Editing a minibinder against a bacterial ParB/Sulfiredoxin domain

A lone histidine sits near one end of this binding site, on a helical surface of alanines and valines bordered by acidic side chains. The target is a bacterial ParB/Sulfiredoxin domain-containing protein, and the binder is a 66-residue minibinder that meets it with two helices.

Target sequence: MAKPSTADIIWLTDVEEHDYAAAASYLALLWREDRVAEVVEHLQAAPLVQFRAKDIFRASQLSLLGISNSHVEKDRSKIRKGEGLSPLLLVRDEANGKVVIADGYHRLCALYGVDEDAWVHCKIV

Starting binder: NNDDDSESSDRNREQYAYLMRRLRQLRRALAAAGDDAGSPAAKRTRAYIRLLSRLASRLAKKIFGQ

Co-folded model of the target and the binder:
């Protein structure tokens, strides 16, 4: 079974609908409901853009998870099989100088393991 | 075979069920507020209800409207 490479990464043309719900649930831990509502509405309307996996990861200040995490392993399997990945949902936290990964943390970890220079499809607000 | 589509469908149903539970809770809390309906907390709750209702509606279309 061939290892995945950057050329094998396939992205869905838009964010899956359930990812907005997942993002709202996560962001509600960080912010009050009216800000969460505003942010998710902006994400729904935002255009798709791309950033390097390594740059998103650095800006997020999060720890890298490996394939021992079942969700990361699952996303690596999707890449290997050529299945489309839902774009990440990102939010600028300007006050703290970082990016919040509202949805897609495990996908980012999986992609980083393939190629830290990979272009990651995302929405950012 | 589209295992990804089956997983996506399961995720849609899971999130829809969660949203419907959350909406019931929020609507009860808002109804219990009484004279505090104009408060900042009530306004935040209504904004969140509007968001979750839209997300639930979009998921319902994916689940039931094909």

Every structure and every change in binding described here comes from computation, not measurement. Each variant is built on the current lead and compared with it, beginning with the starting binder. Edits always refer to binder residues.

Q: I need a binder at least as good as the current lead. Does the variant with D4L and L51I clear that bar?

A: No, it is predicted to fall far short. In the lead, loop residue D4 forms a salt bridge with target K78, while L51, on the second helix, rests on target A37 and V40. Leucine cannot keep that bridge, and isoleucine branches closer to the backbone, which may spoil the fit. The variant has no reliable bound pose, and either edit could be responsible.

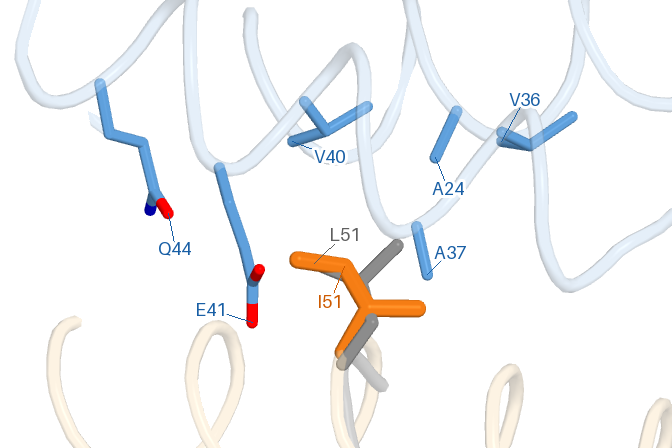
L51I near target A37 and V40, with the old side chain in gray, the new one in orange and target residues in blue. These views use one predicted model apiece and draw its polar contacts as dashes; only those that persist from model to model count as bonds in the text.

Q: How does binding shift, if at all, with D4Y and Y48R?

A: Predicted binding shifts sharply downward, and the binder cannot be placed with confidence. D4 again gives up its charge. On the second helix, Y48 lies against target E33 and V36, and although arginine could pair with the glutamate, it may cover the valine poorly.

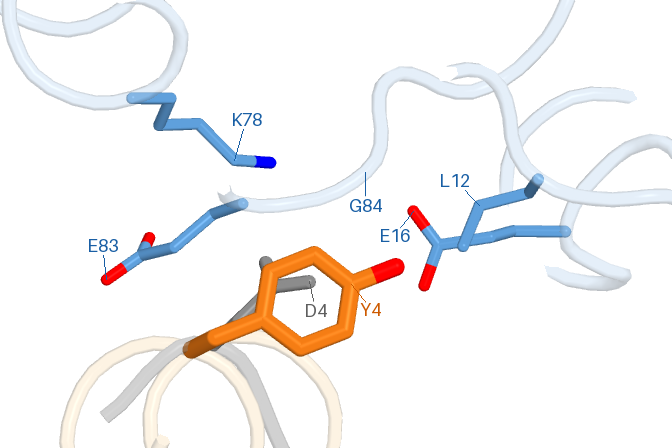
D4Y laid onto the earlier pose, near target K78 and E83.

Q: Is the interaction likely to be reinforced by Y48L and R54K?

A: No, it is likely undermined. The smaller L48 keeps target E33 but loses V36. R54, also on the second helix, forms a salt bridge with target E41, whereas lysine only grazes E41 and Q44. A new hydrogen bond from binder Y18 to target S25 apparently does not compensate.

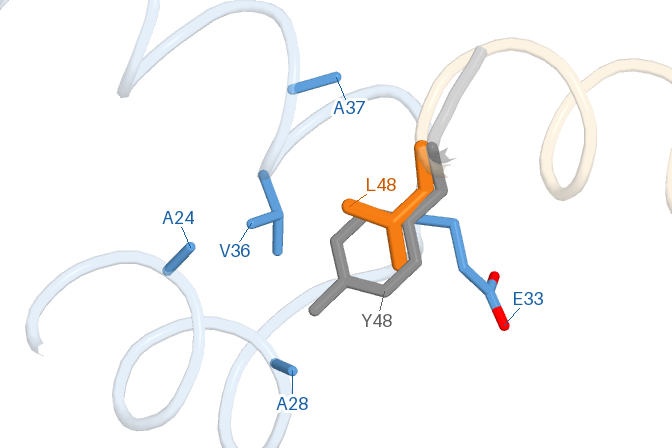
Y48L among target E33, V36 and A37.

Q: Do E7W, R11F, R44I and K62I together make the association less stable?

A: Yes, it is modelled as less stable. On the first helix, W7 leans on target K74, which E7 hardly reaches, and F11 keeps the contact with target H18. On the second, I44 trades target R32 for E33 while retaining D34, and I62 stays against target E17. Contacts largely survive, so the cost may lie in removing three positive charges from around an acidic site.

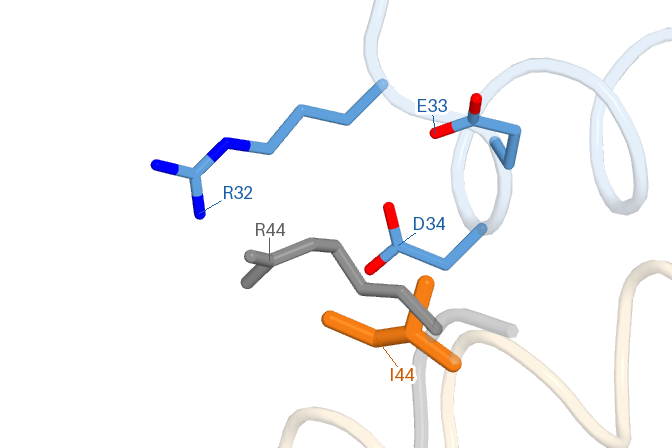
R44I beside target R32, E33 and D34.

Q: Does R44D give better affinity than the current lead has?

A: No, predicted affinity is poorer. R44 touches target R32 and D34, placing two positive charges close together. Aspartate turns that pairing into a salt bridge with R32, but brings its own negative charge next to D34. Relieving one repulsion seems to create a costlier one.

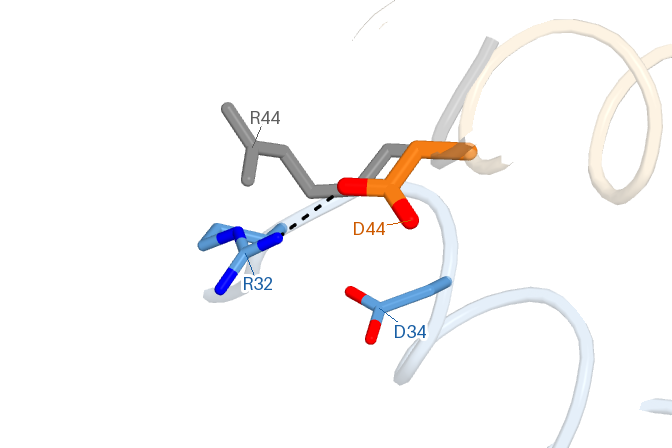
R44D with target R32 and D34.

Q: Does a variant carrying D4E, R11W, L51T and L59K at least match the lead?

A: No, the prediction puts it far behind, without a dependable pose. D4E keeps its charge, but R11W puts a bulky ring where arginine meets target H18. L51T shrinks the side chain over target A37 and V40, and L59K charges a second-helix position that presses on target E17 and H18. Losing those leucines is a plausible cause, though not an isolated one.

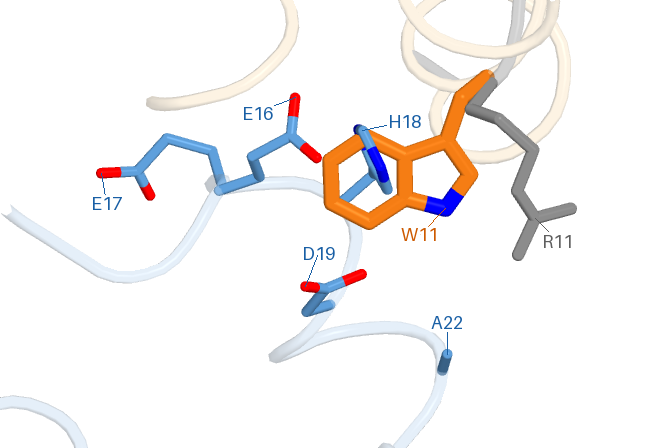
R11W laid onto the earlier pose, near target E17 and H18.

Q: Which way does binding move with R44Y and L51I?

A: It is computed to move steeply downward, and no convincing complex emerges. Tyrosine removes the positive charge beside target D34. Both variants containing L51I lose their pose, which suggests that target A37 and V40 prefer leucine's shape, although each carries another edit.

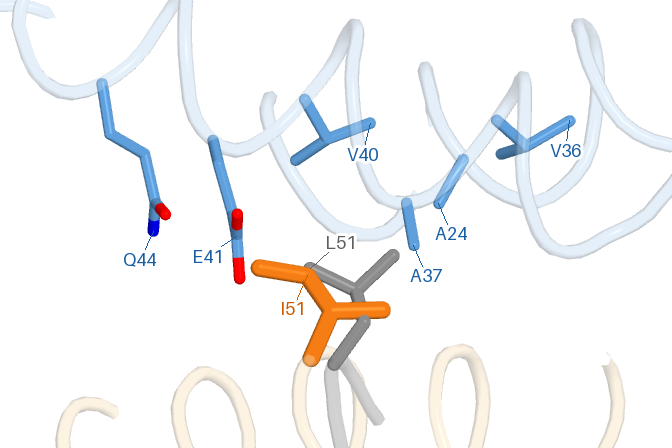
L51I facing target A37, V40 and E41.

Q: Are N12P, Y18W, R54S and L59M likely to strengthen the interaction?

A: No, they are likely to weaken it greatly, leaving the pose uncertain. Proline removes N12's hydrogen bond to target H18 and may distort the first helix. Serine gives up the salt bridge to target E41. Tryptophan enlarges binder Y18, which only brushes target S25, and methionine replaces the leucine against target E17 and H18. Their effects cannot be separated.

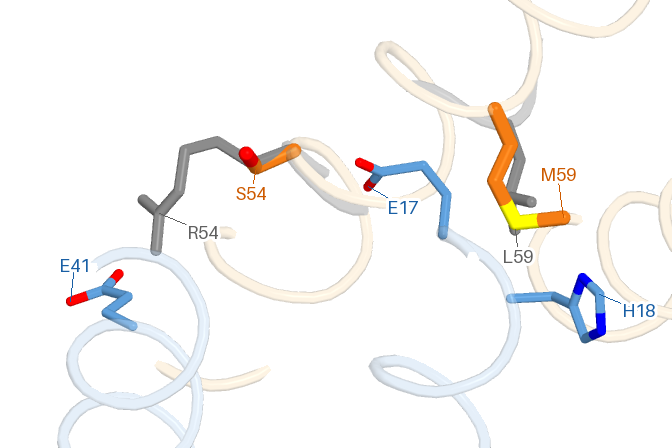
L59M and R54S with target E17, H18 and E41.

Q: Do E7S and R44M destabilize the association?

A: Yes, predicted stability drops. S7 loses the faint contact with target K74, while M44 touches target R32 and D34 as arginine does, but without a charge. Elsewhere, binder D4 is no longer close to the like charge of target E83, but binder R11 now sits near target K78. As with R44D, removing the repulsion with R32 brings no overall gain.

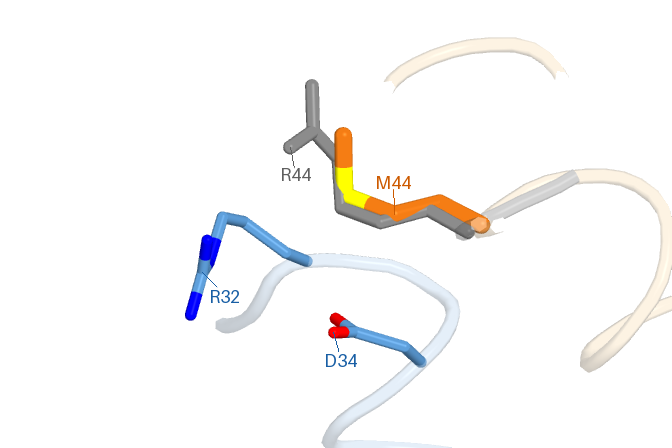
R44M against target R32 and D34.

Q: Does L19D improve on the lead's affinity?

A: No, expected affinity is far poorer, and no trustworthy pose remains. L19, on the first helix, covers target A21. An alanine's methyl group offers a carboxylate nothing in return for shedding its water, so this position probably needs a nonpolar side chain.

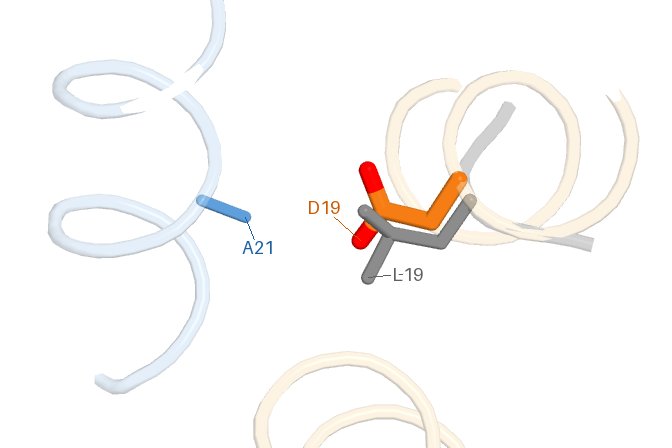
L19D next to target A21.

Q: Is the Y18K variant at least as good as the current lead?

A: Yes, it is predicted to surpass it by a wide margin, and it becomes the current lead. Binder Y18 only skims target S25, and lysine makes no lasting target contact, so the contacts do not explain the gain. Extra positive charge near an acidic surface may help, as may removing a bulky ring from the edge of the interface.

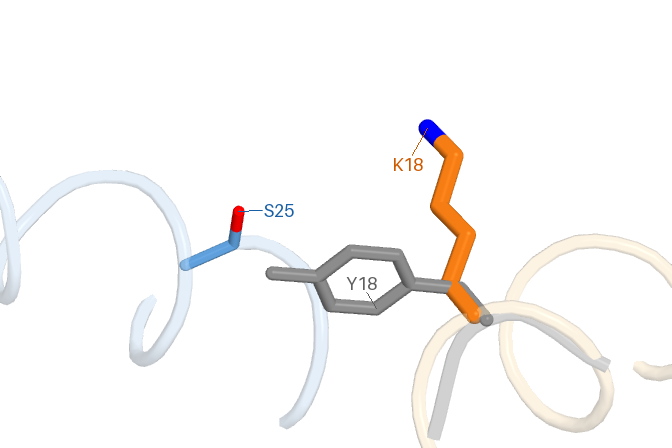
Y18K near target S25.

Q: How does binding shift when L59M is the only edit?

A: It shifts far downward in the model. Leucine touches both target E17 and H18, while methionine keeps only H18. Binder Q15 also loses contact with target A21 and A22. Leucine's compact, branched shape may help seat both helices in a way that flexible methionine does not.

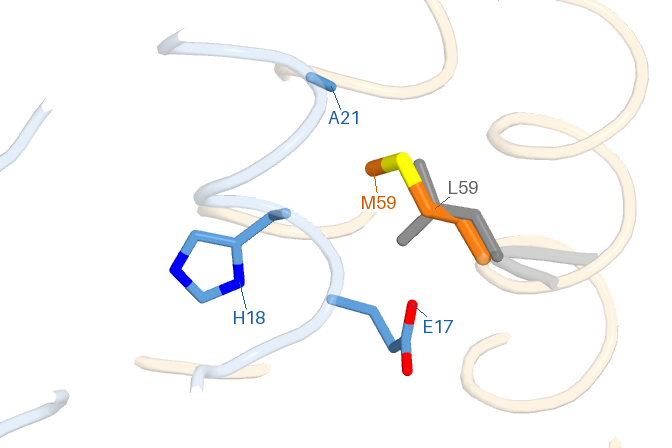
L59M with target E17, H18 and A21.

Q: Is the interaction likely to be reinforced by Y48F together with L59M?

A: No, it is likely to be badly undermined, with no well-defined pose. Y48F removes only the hydroxyl from the ring over target E33 and V36. Since L59M is very costly alone, this result says little about phenylalanine.

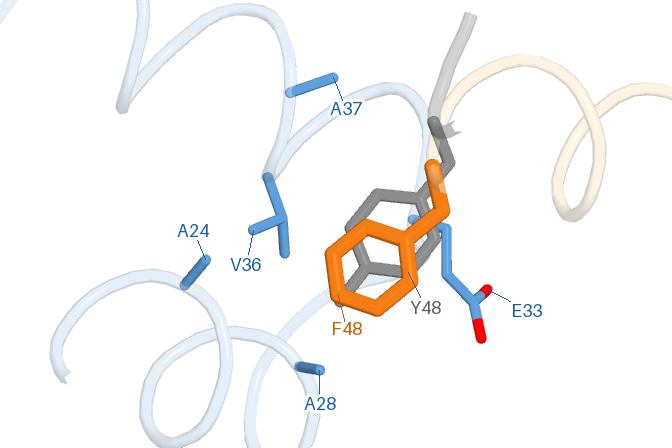
Y48F near target E33, V36 and A37.

Q: Does Q15N make the association less stable?

A: Yes, it is computed to be much less stable, and the binder finds no credible placement. From the first helix, Q15 stretches across target H18, A21 and A22. Asparagine keeps the amide but is one methylene shorter, so reach appears to matter here.

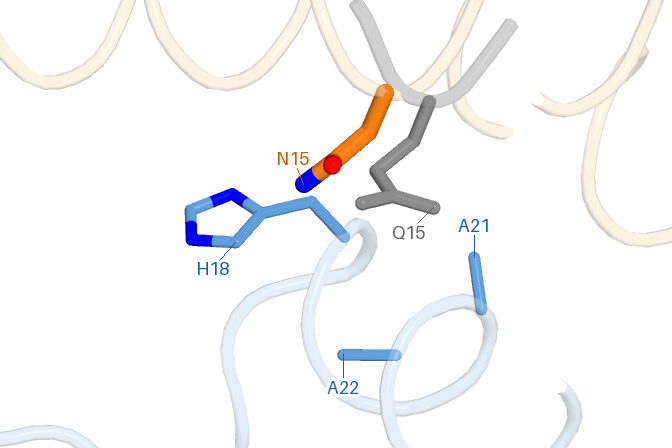
Q15N beside target H18, A21 and A22.

Q: Do D4L, R44L, L59Y and K62E give better affinity than the lead has?

A: No, modelled affinity is far poorer, and the binder adopts a different pose. L44 lands on target A21 and A22, away from arginine's place beside D34. Y59 loses target E17 and H18, E62 loses lysine's light touch on E17, and L4, no longer an acid near target E83, makes no stable contact. A new hydrophobic contact is apparently a poor trade for the original arrangement.

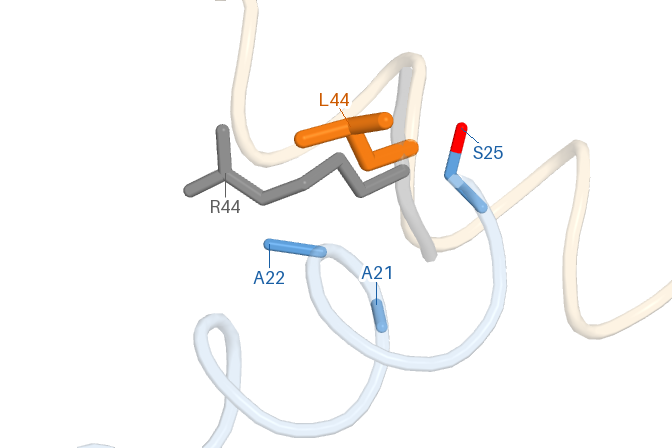
R44L with the old binder laid onto the new pose, near target A21, A22 and S25.

Q: Does the variant with S6P, A29R, Y48F and R58K reach the bar set by the lead?

A: Yes, it is predicted to exceed it, and all four edits carry forward. At the end of a side chain much longer than alanine's, R29 reaches from the first helix to form a new salt bridge with target E33. F48 keeps target E33 and V36, so the hydroxyl looks dispensable. K58, on the second helix, still touches target E17 but loses arginine's salt bridge. Position 6 stays clear of the target, while binder N2 gains contact with target L12. The new bridge may contribute, but no single edit can take the credit.

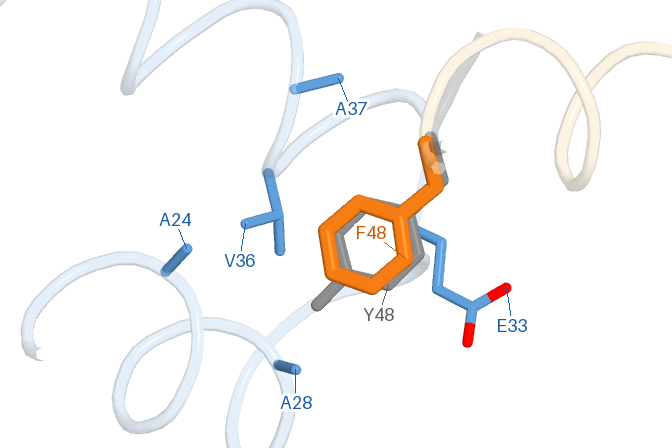
Y48F over target E33, V36 and A37.

Q: How does binding shift, if at all, with S9Q and D10R?

A: Predicted binding shifts upward, and both first-helix edits are kept. Neither original residue has a lasting target contact, Q9 makes none, and R10 only comes near the like charge of target K74. The contacts do not account for the gain, though a steadier helix or a more positive binder might.

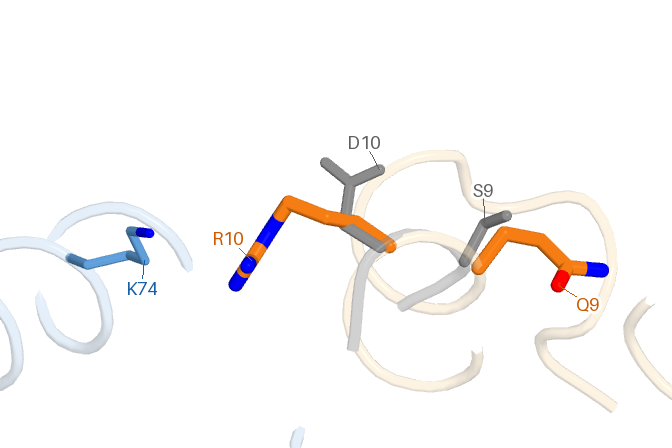
D10R and S9Q, with target K74.

This last variant is the best overall. It carries S6P, S9Q, D10R, Y18K, A29R, Y48F and R58K, has a confidently modelled interface, and is predicted to bind far better than the starting binder.

Final binder: NNDDDPESQRRNREQYAKLMRRLRQLRRRLAAAGDDAGSPAAKRTRAFIRLLSRLASKLAKKIFGQ

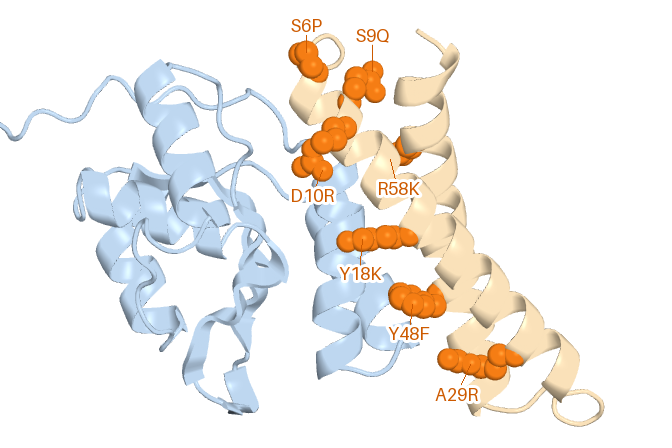
The final complex, with the target in pale blue, the binder in pale orange and side chains that differ from the start as orange spheres.

The predictions favor keeping the center of the interface closely fitted. Single edits support binder Q15 across target H18, A21 and A22, a nonpolar L19 on target A21, and L59 against target E17 and H18. Less directly, combined edits support L51 on target A37 and V40 and an aromatic ring at binder position 48 over target V36. Binder S8 and N12 supply hydrogen bonds to target E16 and H18, respectively.

Around that center, the predictions favor long, positive side chains near the target's acids: binder R22 and R29 at E33, R44 beside D34, R54 at E41, and K58 and K62 at E17. They also strongly prefer lysine to tyrosine at binder position 18, despite its lack of a lasting contact. The changes they disfavor are an acid at binder position 19 or 44, a shortened Q15, and methionine for L59, however conservative those last two look.